# Reading the interface of a minibinder against a beta-lactamase

The starting design was a helical minibinder of 77 residues, modelled against a beta-lactamase from Hyphomicrobiales at a site made largely of loops. All structures and binding effects described here were computed, not measured.

Target sequence: MKRLIAAGASSLLIAGSAVAAPVCTLMADAVSGAILARDGAECGAPTTPASTFKIALALMGFDSGALTDAHAPLWTSGPDDGPAVSDQKRSVNPIEWMRDSVVWYSRRLTRTLGQEKFQRYVSAFAYGNRDLSGDSGRDNGLTGAWLSSSLLISPDGQISFLRRLWNRRLPVSADAYDKTLSIMPPFPLADGWTVYGKTGTGFRRKFDGALDRDRQIGWFVGWAIKGERTVLFARLIRDEGPTDTRAGPRARDELLAELPALLARR

Starting design: SKEDDKKFKKALKEFYNFASKRPADEKTAFKPIKKELKKAKKKVKTERHLDDLYLAVFEFLDDNPEKDDVVFKALNS

Folding the sequences together gives this model.
Amino acid sequence: MKRLIAAGASSLLIAGSAVAAPVCTLMADAVSGAILARDGAECGAPTTPASTFKIALALMGFDSGALTDAHAPLWTSGPDDGPAVSDQKRSVNPIEWMRDSVVWYSRRLTRTLGQEKFQRYVSAFAYGNRDLSGDSGRDNGLTGAWLSSSLLISPDGQISFLRRLWNRRLPVSADAYDKTLSIMPPFPLADGWTVYGKTGTGFRRKFDGALDRDRQIGWFVGWAIKGERTVLFARLIRDEGPTDTRAGPRARDELLAELPALLARR
Amino acid sequence: SKEDDKKFKKALKEFYNFASKRPADEKTAFKPIKKELKKAKKKVKTERHLDDLYLAVFEFLDDNPEKDDVVFKALNS
């Protein structure tokens, strides 16, 4: 039986044996790509990016002109934004979209890009398996391929993408990089480090095609900056049963608690 | 069927409208939210509907993170 992870995370308030240790912690120097840590059995295993895909979507949005800056466009939710949107209208701009992980805003953005441009960006980014086909029997690739569906990326793939982002080796404007970085939420740490990152919560598919609904996956991906030093990271966790919290925020909180020690030794 | 899909989507929307208006307090909100979620569960006719229910609940909680405890308890019950 695996021990509960008690590394200063408040996740111990959650049902014990359902919460699992990380299946990947990957850290790399942003400039050189030198691997500083690669721990866990699943750093090469593709899975849904879930809302970590917002980093790539921000690059697409700012490069295409569909997004203008951290405050524009201010979009207001409506009935056409999907069944997961209440009748209570909400207005969201890009910095709020990234901070609150607002999925209908992502869907409005991909609809604004259209299928052809969306696929061109994903292919040009070499993002994971680049598969925007969505679910079998549905026409949902444009609005849902990254949400526990056809688009898959591994922690290794996340680091590869983030490194190309950091070194400006993607086919987007300089402005798109600057604006994407400007909307990432900061998490100050000890010793002058600041973390910027995005969570994602999702599910894998079972062999029969159904979601593995009892076992969430959780991401936290991004970078830590201190002076001129930048370290890229990807954390992936997998639940072993039902839990009463979202795995993405748990992955974030656990890694943020660990990062000061990890960064000090590297 | 298309009629089953329509009934499921309607019940899911009704759940979201109901849950968004409830307080985050478990003592007040758990039983009403559980009851409303059960209505949506009764409209589940396919494995696909159950998957959509889970995906949509997690999407709802992105916008309403203060309700994690209440809604996950209801979902898991």
């Amino acid at each position: 039986m695996k021990r509960l992870i008690a590394a200063g995370a408040s996740s111990l308030l959650i049902a014990g044996s359902a919460v699992a240790a990380p299946v990947c912690t990957l850290m790399a120097d942003a400039v050189s790509g030198a691997i500083l840590a690669r721990d866990g059995a699943e750093c090469g295993a593709p899975t849904t990016p879930a809302s970590t895909f917002k980093i790539a979507l921000a690059l697409m949005g700012f490069d295409s002109g569909a997004l203008t800056d951290a405050h524009a466009p201010l979009w207001t939710s409506g009935p056409d934004d999907g069944p997961a949107v209440s009748d209570q209208k909400r207005s969201v701009n890009p910095i709020e979209w990234m901070r609150d992980s607002v999925v209908w805003y992502s869907r409005r953005l991909t609809r604004t890009l259209g299928q052809e441009k969306f696929q061109r960006y994903v292919s040009a980014f070499a993002y994971g398996n680049r598969d925007l086909s969505g679910d079998s029997g549905r026409d949902n690739g444009l609005t849902g391929a990254w949400l526990s569906s056809s688009l898959l990326i591994s922690p290794d793939g996340q680091i590869s993408f983030l490194r190309r982002l950091w070194n400006r080796r993607l086919p987007v404007s300089a402005d798109a990089y600057d604006k994407t970085l400007s909307i990432m939420p900061p998490f100050p740490l000890a010793d002058g480090w600041t973390v910027y990152g995005k969570t994602g919560t999702g599910f894998r598919r079972k062999f029969d095609g159904a979601l593995d609904r009892d076992r969430q996956i959780g991401w936290f991906v991004g970078w830590a900056i201190k002076g001129e030093r930048t370290v890229l990271f990807a954390r992936l966790i997998r639940d072993e049963g039902p839990t009463d919290t979202r795995a993405g925020p748990r992955a974030r909180d656990e890694l943020l608690a660990e990062l000061p020690a990890l960064l000090a030794r590297r | 069927s298309k009629e089953d899909d329509k009934k499921f989507k309607k019940a899911l929307k009704e759940f979201y409208n109901f849950a968004s208006k409830r307080p985050a307090d478990e003592k007040t909100a758990f039983k009403p939210i559980k009851k409303e979620l059960k209505k949506a569960k009764k409209k589940v006719k396919t494995e696909r509907h159950l998957d959509d229910l889970y995906l949509a609940v997690f999407e709802f909680l992105d916008d309403n993170p203060e309700k994690d405890d209440v809604v996950f308890k209801a979902l898991n019950s």

The binder's helix 3 supplied most of the interface. Its acidic residues E47, D51, D52, E59, D62 and D63 paired with target arginines, while its L55 and F58 lay against target F203. Helix 1 met the target loop around A84 to D87, and helix 4 met the loop from T243 to R246. Each mutant was made from the best design so far, the incumbent, and compared with it.

## 1. D to Y at position 62

The predicted effect of this mutation was strongly negative. Binder D62 had rested against target S101 and formed a salt bridge with target R246. The mutant could not be placed reliably on the target. Tyrosine removed the charge and added bulk, and either change may have been responsible.

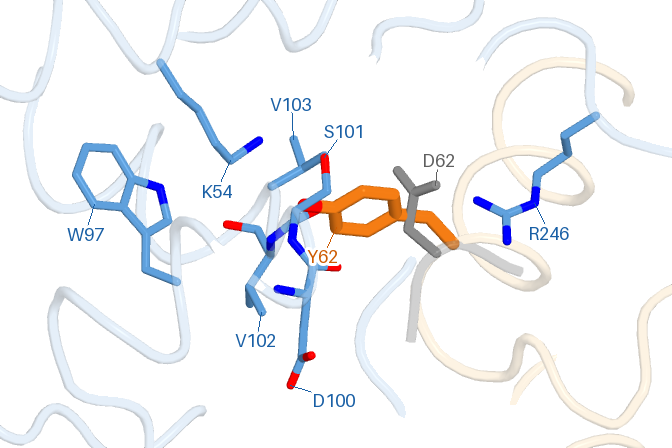
D to Y at position 62, overlaid on the earlier pose near target S101 and R246, with the old side chain gray, the new one orange and target residues blue. In every panel, a dashed line is a polar contact in that particular model; only those that persist from model to model count as bonds in the text.

## 2. L to I at position 50 and F to L at position 72

Predicted binding was greatly reduced. Binder L50 had leaned on target R213, and binder F72 had covered target D244, T245 and R246. Both mutations kept a hydrophobic side chain while altering its shape, yet no dependable pose emerged, and this mutant could not separate their effects.

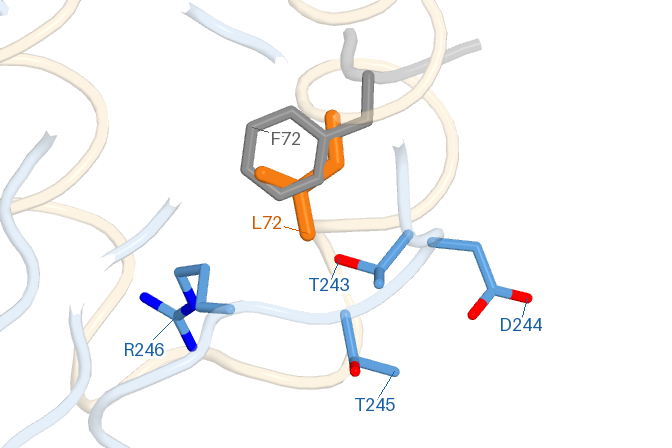
F to L at position 72, beside target T243 to R246.

## 3. F to S at position 72

This mutant was expected to be a much weaker binder. Its placement was uncertain, but a small, polar serine probably could not replace the nonpolar surface that phenylalanine had laid along target D244 to R246.

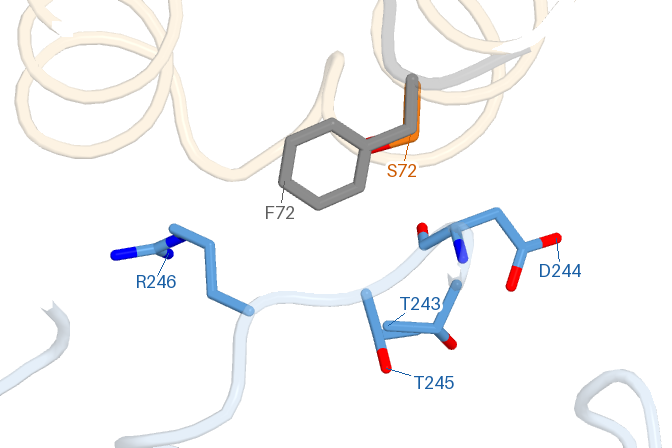
F to S at position 72, overlaid on the earlier pose beside target T243 to R246.

## 4. D to Y at position 52 and L to V at position 55

Together these mutations had a large negative predicted effect. Binder D52 had paired with target R138, and binder L55 had nestled against target F203 and L211. The mutant had no well-defined binding mode. The lost charge, the shorter reach of valine, or both could have been the cause.

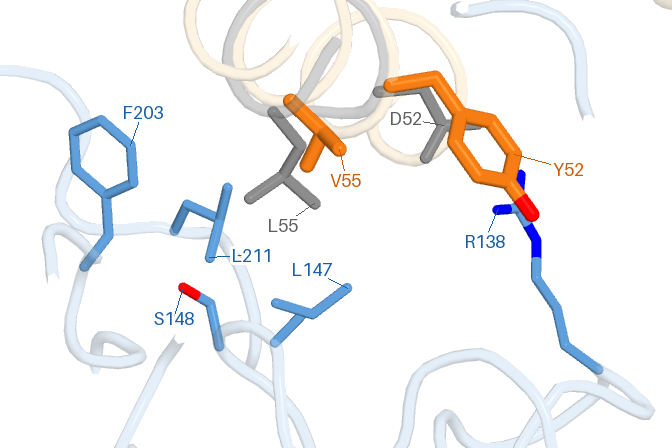
D to Y at position 52 and L to V at position 55, overlaid on the earlier pose near target R138, F203 and L211.

## 5. F to E at position 72

Glutamate sharply reduced predicted binding, and no reliable pose was obtained. An acid might seem a good partner for target R246, but the original ring had also lain against target D244. Loss of nonpolar packing, perhaps compounded by repulsion from that aspartate, was a plausible explanation.

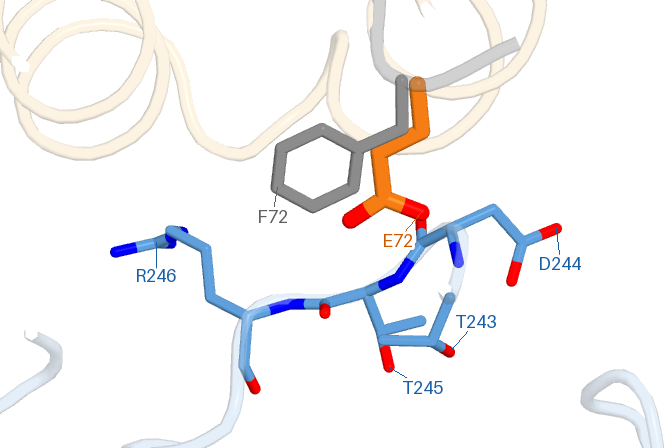
F to E at position 72, overlaid on the earlier pose near target D244, T245 and R246.

## 6. D to E at position 63

Predicted binding was improved, and this mutant replaced the starting design as the incumbent. Binder E63 kept the salt bridge that aspartate had made with target R90 and also reached target V102. Elsewhere, binder L61 came to rest against target R246. The extra methylene group probably allowed additional packing without sacrificing the charge pair.

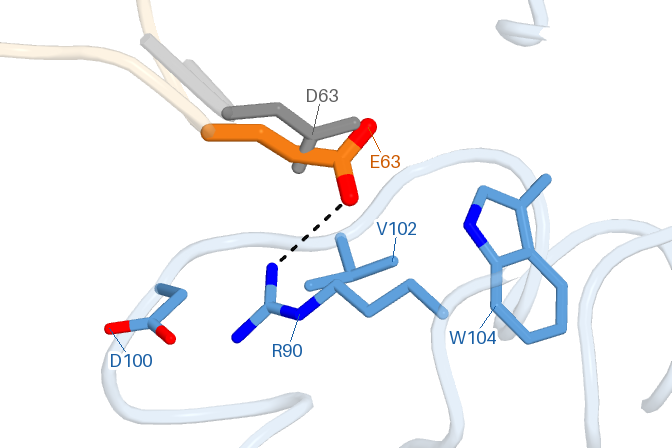
D to E at position 63, with target R90, D100, V102 and W104.

## 7. N to D at position 17

Predicted binding was essentially unchanged, so the incumbent kept its asparagine. Binder N17 had hydrogen-bonded to target S86 and D87. Aspartate retained the packing and backbone hydrogen bond with target D87, but lost the side-chain hydrogen bonds and brought like charges together. The retained contacts may have been the ones that mattered.

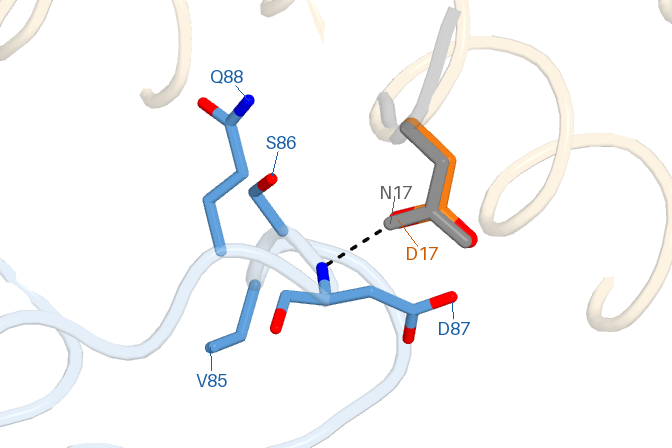
N to D at position 17, beside target V85 to Q88.

## 8. F to L at position 72

This mutant was expected to be a stronger binder, and it became the incumbent, carrying both E63 and L72. In the previous incumbent, F72 had touched target D244 and T245; leucine touched R246 as well. Binder D68 gained packing and a backbone hydrogen bond with target R246, and binder N76 met target P242, although binder L55 lost contact with target F203.

Unlike serine or glutamate, leucine preserved a hydrophobic surface, and its smaller size may have helped helix 4 settle against the loop. The same mutation had appeared in mutant 2, which cast suspicion on isoleucine at position 50. That mutant had also lacked E63, however, so the comparison was imperfect.

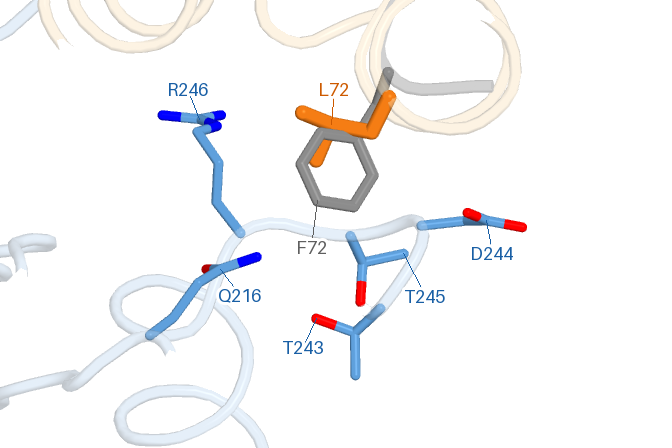
F to L at position 72, with target Q216 and T243 to R246.

## 9. P to S at position 65 and D to S at position 68

The predicted effect was about neutral, and neither mutation was kept. Binder position 65 only grazed target R246 in either form. Binder S68 offered that arginine a hydrogen bond in place of the aspartate's salt bridge, packing and backbone hydrogen bond. Contacts also shifted around target P83 to S86. The charge at position 68 appeared dispensable, perhaps because binder D62 was still available to the same arginine.

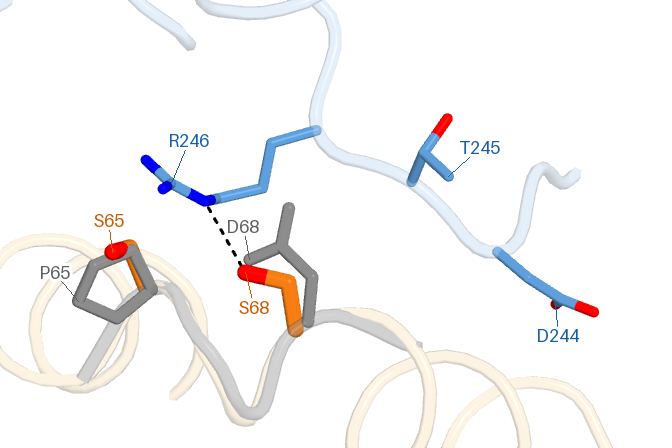
P to S at position 65 and D to S at position 68, near target D244 to R246.

## 10. L to I at position 50 and L to P at position 61

This pair greatly reduced predicted binding. Binder I50 still lay against target R213, but P61 only brushed target R246, where leucine had packed. Along helix 3, binder E47, D62 and E63 lost their packing with target A210, S101 and V102, respectively.

Proline lacks the backbone NH needed for helical hydrogen bonding, so it may have distorted this central helix. Isoleucine could not be cleared, however, since it had also been present in mutant 2.

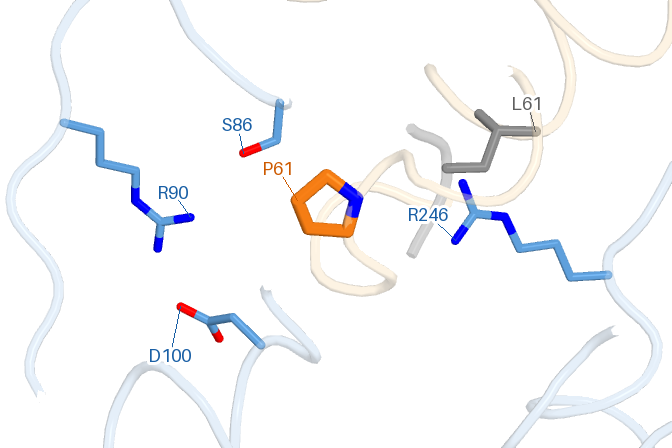
L to P at position 61, with the old binder overlaid on the new pose near target R90, D100 and R246.

## 11. D to L at position 62

A far weaker binder was expected from this mutation. Leucine could not reproduce the aspartate's salt bridge with target R246, and the mutant found no convincing position on the target. With both tyrosine and leucine faring badly, the site beside target S101 seemed to need a small, acidic side chain.

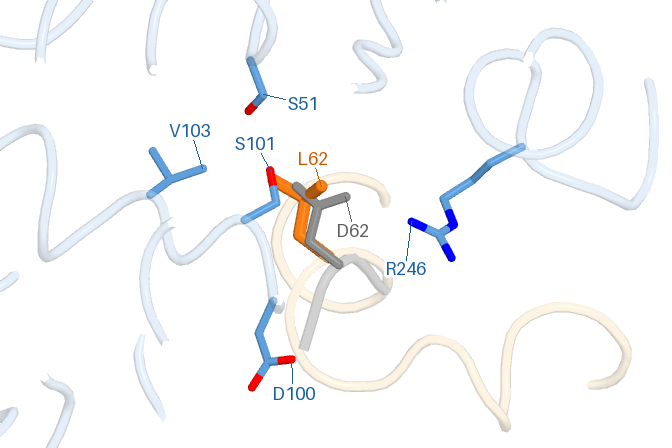
D to L at position 62, overlaid on the earlier pose near target S101, V103 and R246.

## 12. R to K at position 48

Lysine left predicted binding about the same and was not carried forward. The binder's hydrogen bond to the backbone of target S136 disappeared, while packing against target R138 remained. That hydrogen bond apparently contributed little, and the swap still left a positive charge beside a target arginine.

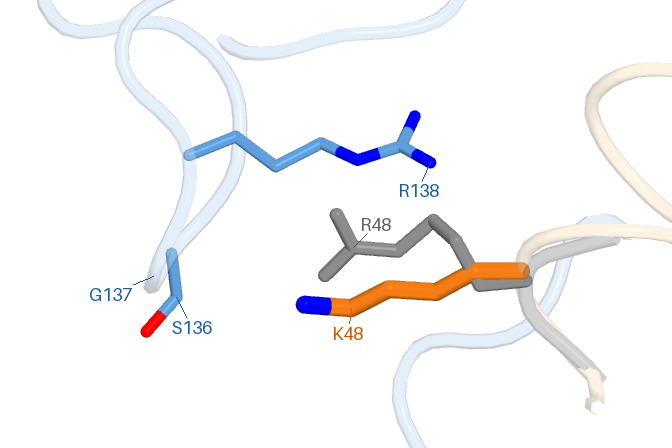
R to K at position 48, beside target S136, G137 and R138.

## 13. S to N at position 20 and E to D at position 47

These mutations had little net predicted effect, and the incumbent stayed. Binder S20 had scarcely reached target S86, whereas N20 rested against it and hydrogen-bonded to target Q88. Meanwhile, shortening binder E47 cost its salt bridge with target R213 and its contact with target A210. A gain may have offset a loss, or neither may have mattered much.

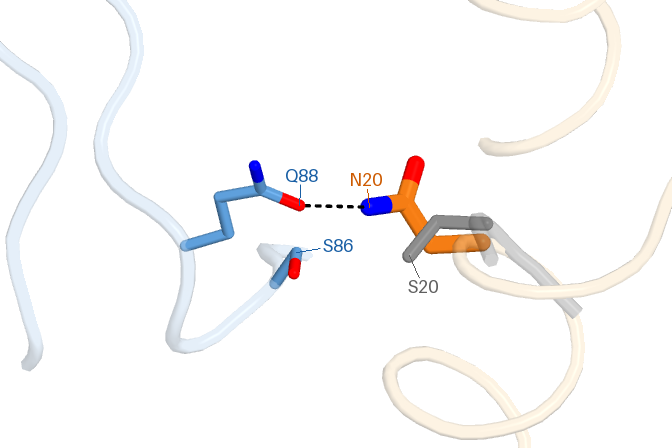
S to N at position 20, with target S86 and Q88.

## 14. Y to V at position 54 and L to F at position 55

The predicted effect was large and negative. Binder Y54 and L55 had lain against target R213 and L211, respectively. Their replacements met a different patch, V54 touching target R164 and F55 touching target R163, N167 and R169. Helix 1 also lost contacts with target P83 to V85. This relocation suggested that the new shapes fitted the original site poorly, though neither mutation was tested alone.

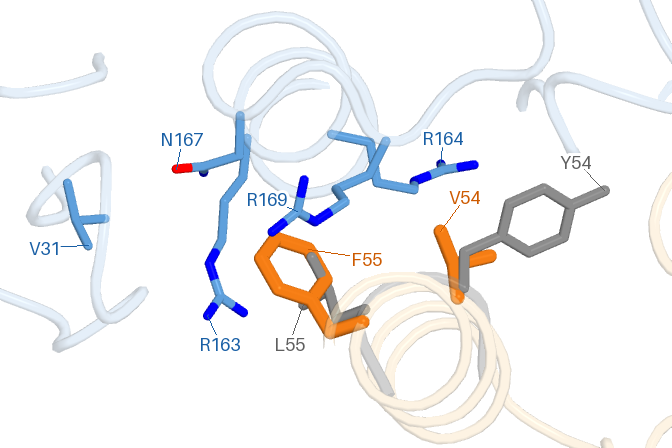
Y to V at position 54 and L to F at position 55, with the old binder overlaid on the new pose near target R163, R164, N167 and R169.

## 15. Y to I at position 16 and R to Q at position 22

Predicted binding was improved, and both mutations entered the incumbent. Binder Y16 had contacted target A84 and V85, with a hydrogen bond to the A84 backbone; I16 instead sat against A84 and S86. Binder A56 gained packing with target P83 and A84, binder N17 traded its hydrogen bond with target S86 for packing, and binder K13 lost its salt bridge with target D87.

The smaller isoleucine may have let this target loop sit closer to the binder. Position 22, in a binder loop, made no lasting target contact before or after, but removing its positive charge could also have helped against an arginine-rich site.

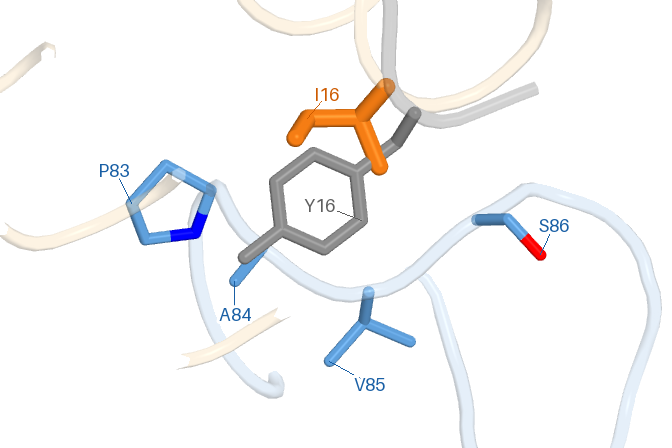
Y to I at position 16, beside target P83 to S86.

## 16. K to R at position 73

With arginine, predicted binding was effectively unchanged, and the incumbent was retained. Binder K73 had made only glancing contact with target D244. R73 rested against that residue but formed no salt bridge, which may explain why the closer approach brought no clear benefit.

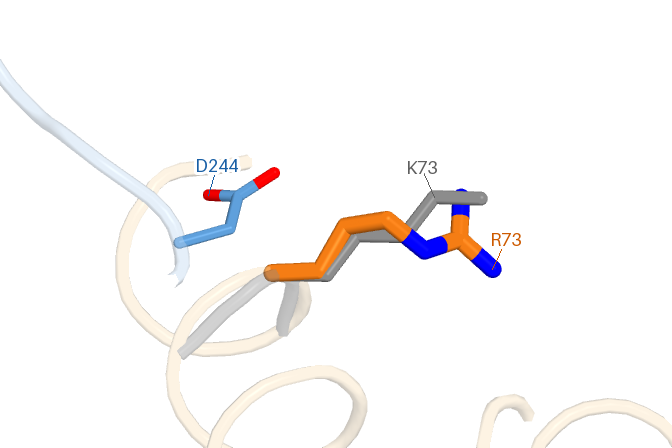
K to R at position 73, beside target D244.

## The final design and what the predictions favored

The best design was mutant 15, which had a confidently modelled interface and was expected to be a much stronger binder than the start. It carried Y to I at position 16, R to Q at position 22, D to E at position 63 and F to L at position 72.

Final design: SKEDDKKFKKALKEFINFASKQPADEKTAFKPIKKELKKAKKKVKTERHLDDLYLAVFEFLDENPEKDDVVLKALNS

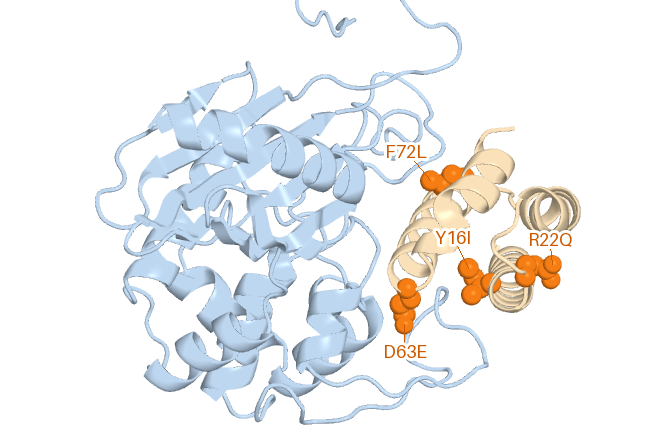
The whole final complex, with the target pale blue, the binder pale orange and the side chains that differ from the start as orange spheres.

The predictions favored an acidic face on helix 3 matched to the target's arginines. The clearest evidence was for aspartate at position 62, facing target R246, and glutamate at position 63, reaching target R90 and V102. Binder E47, D51, D52 and E59 extended this pattern, while F58 lay against target T201, F203, Q216 and R246, though none of these was mutated alone.

Around that face, the predictions favored medium-sized hydrophobic side chains: leucine at position 72 against target D244 to R246, and isoleucine at position 16, tested only together with Q22, against target A84 and S86. Binder positions 17, 20, 47, 48, 65, 68 and 73 tolerated the substitutions tried, some only as pairs, without clear gain.

They argued against bulky, uncharged residues at position 62 and against serine or glutamate at position 72. Less directly, the paired mutations favored preserving binder L50, D52, Y54 and L55, and keeping proline out of helix 3.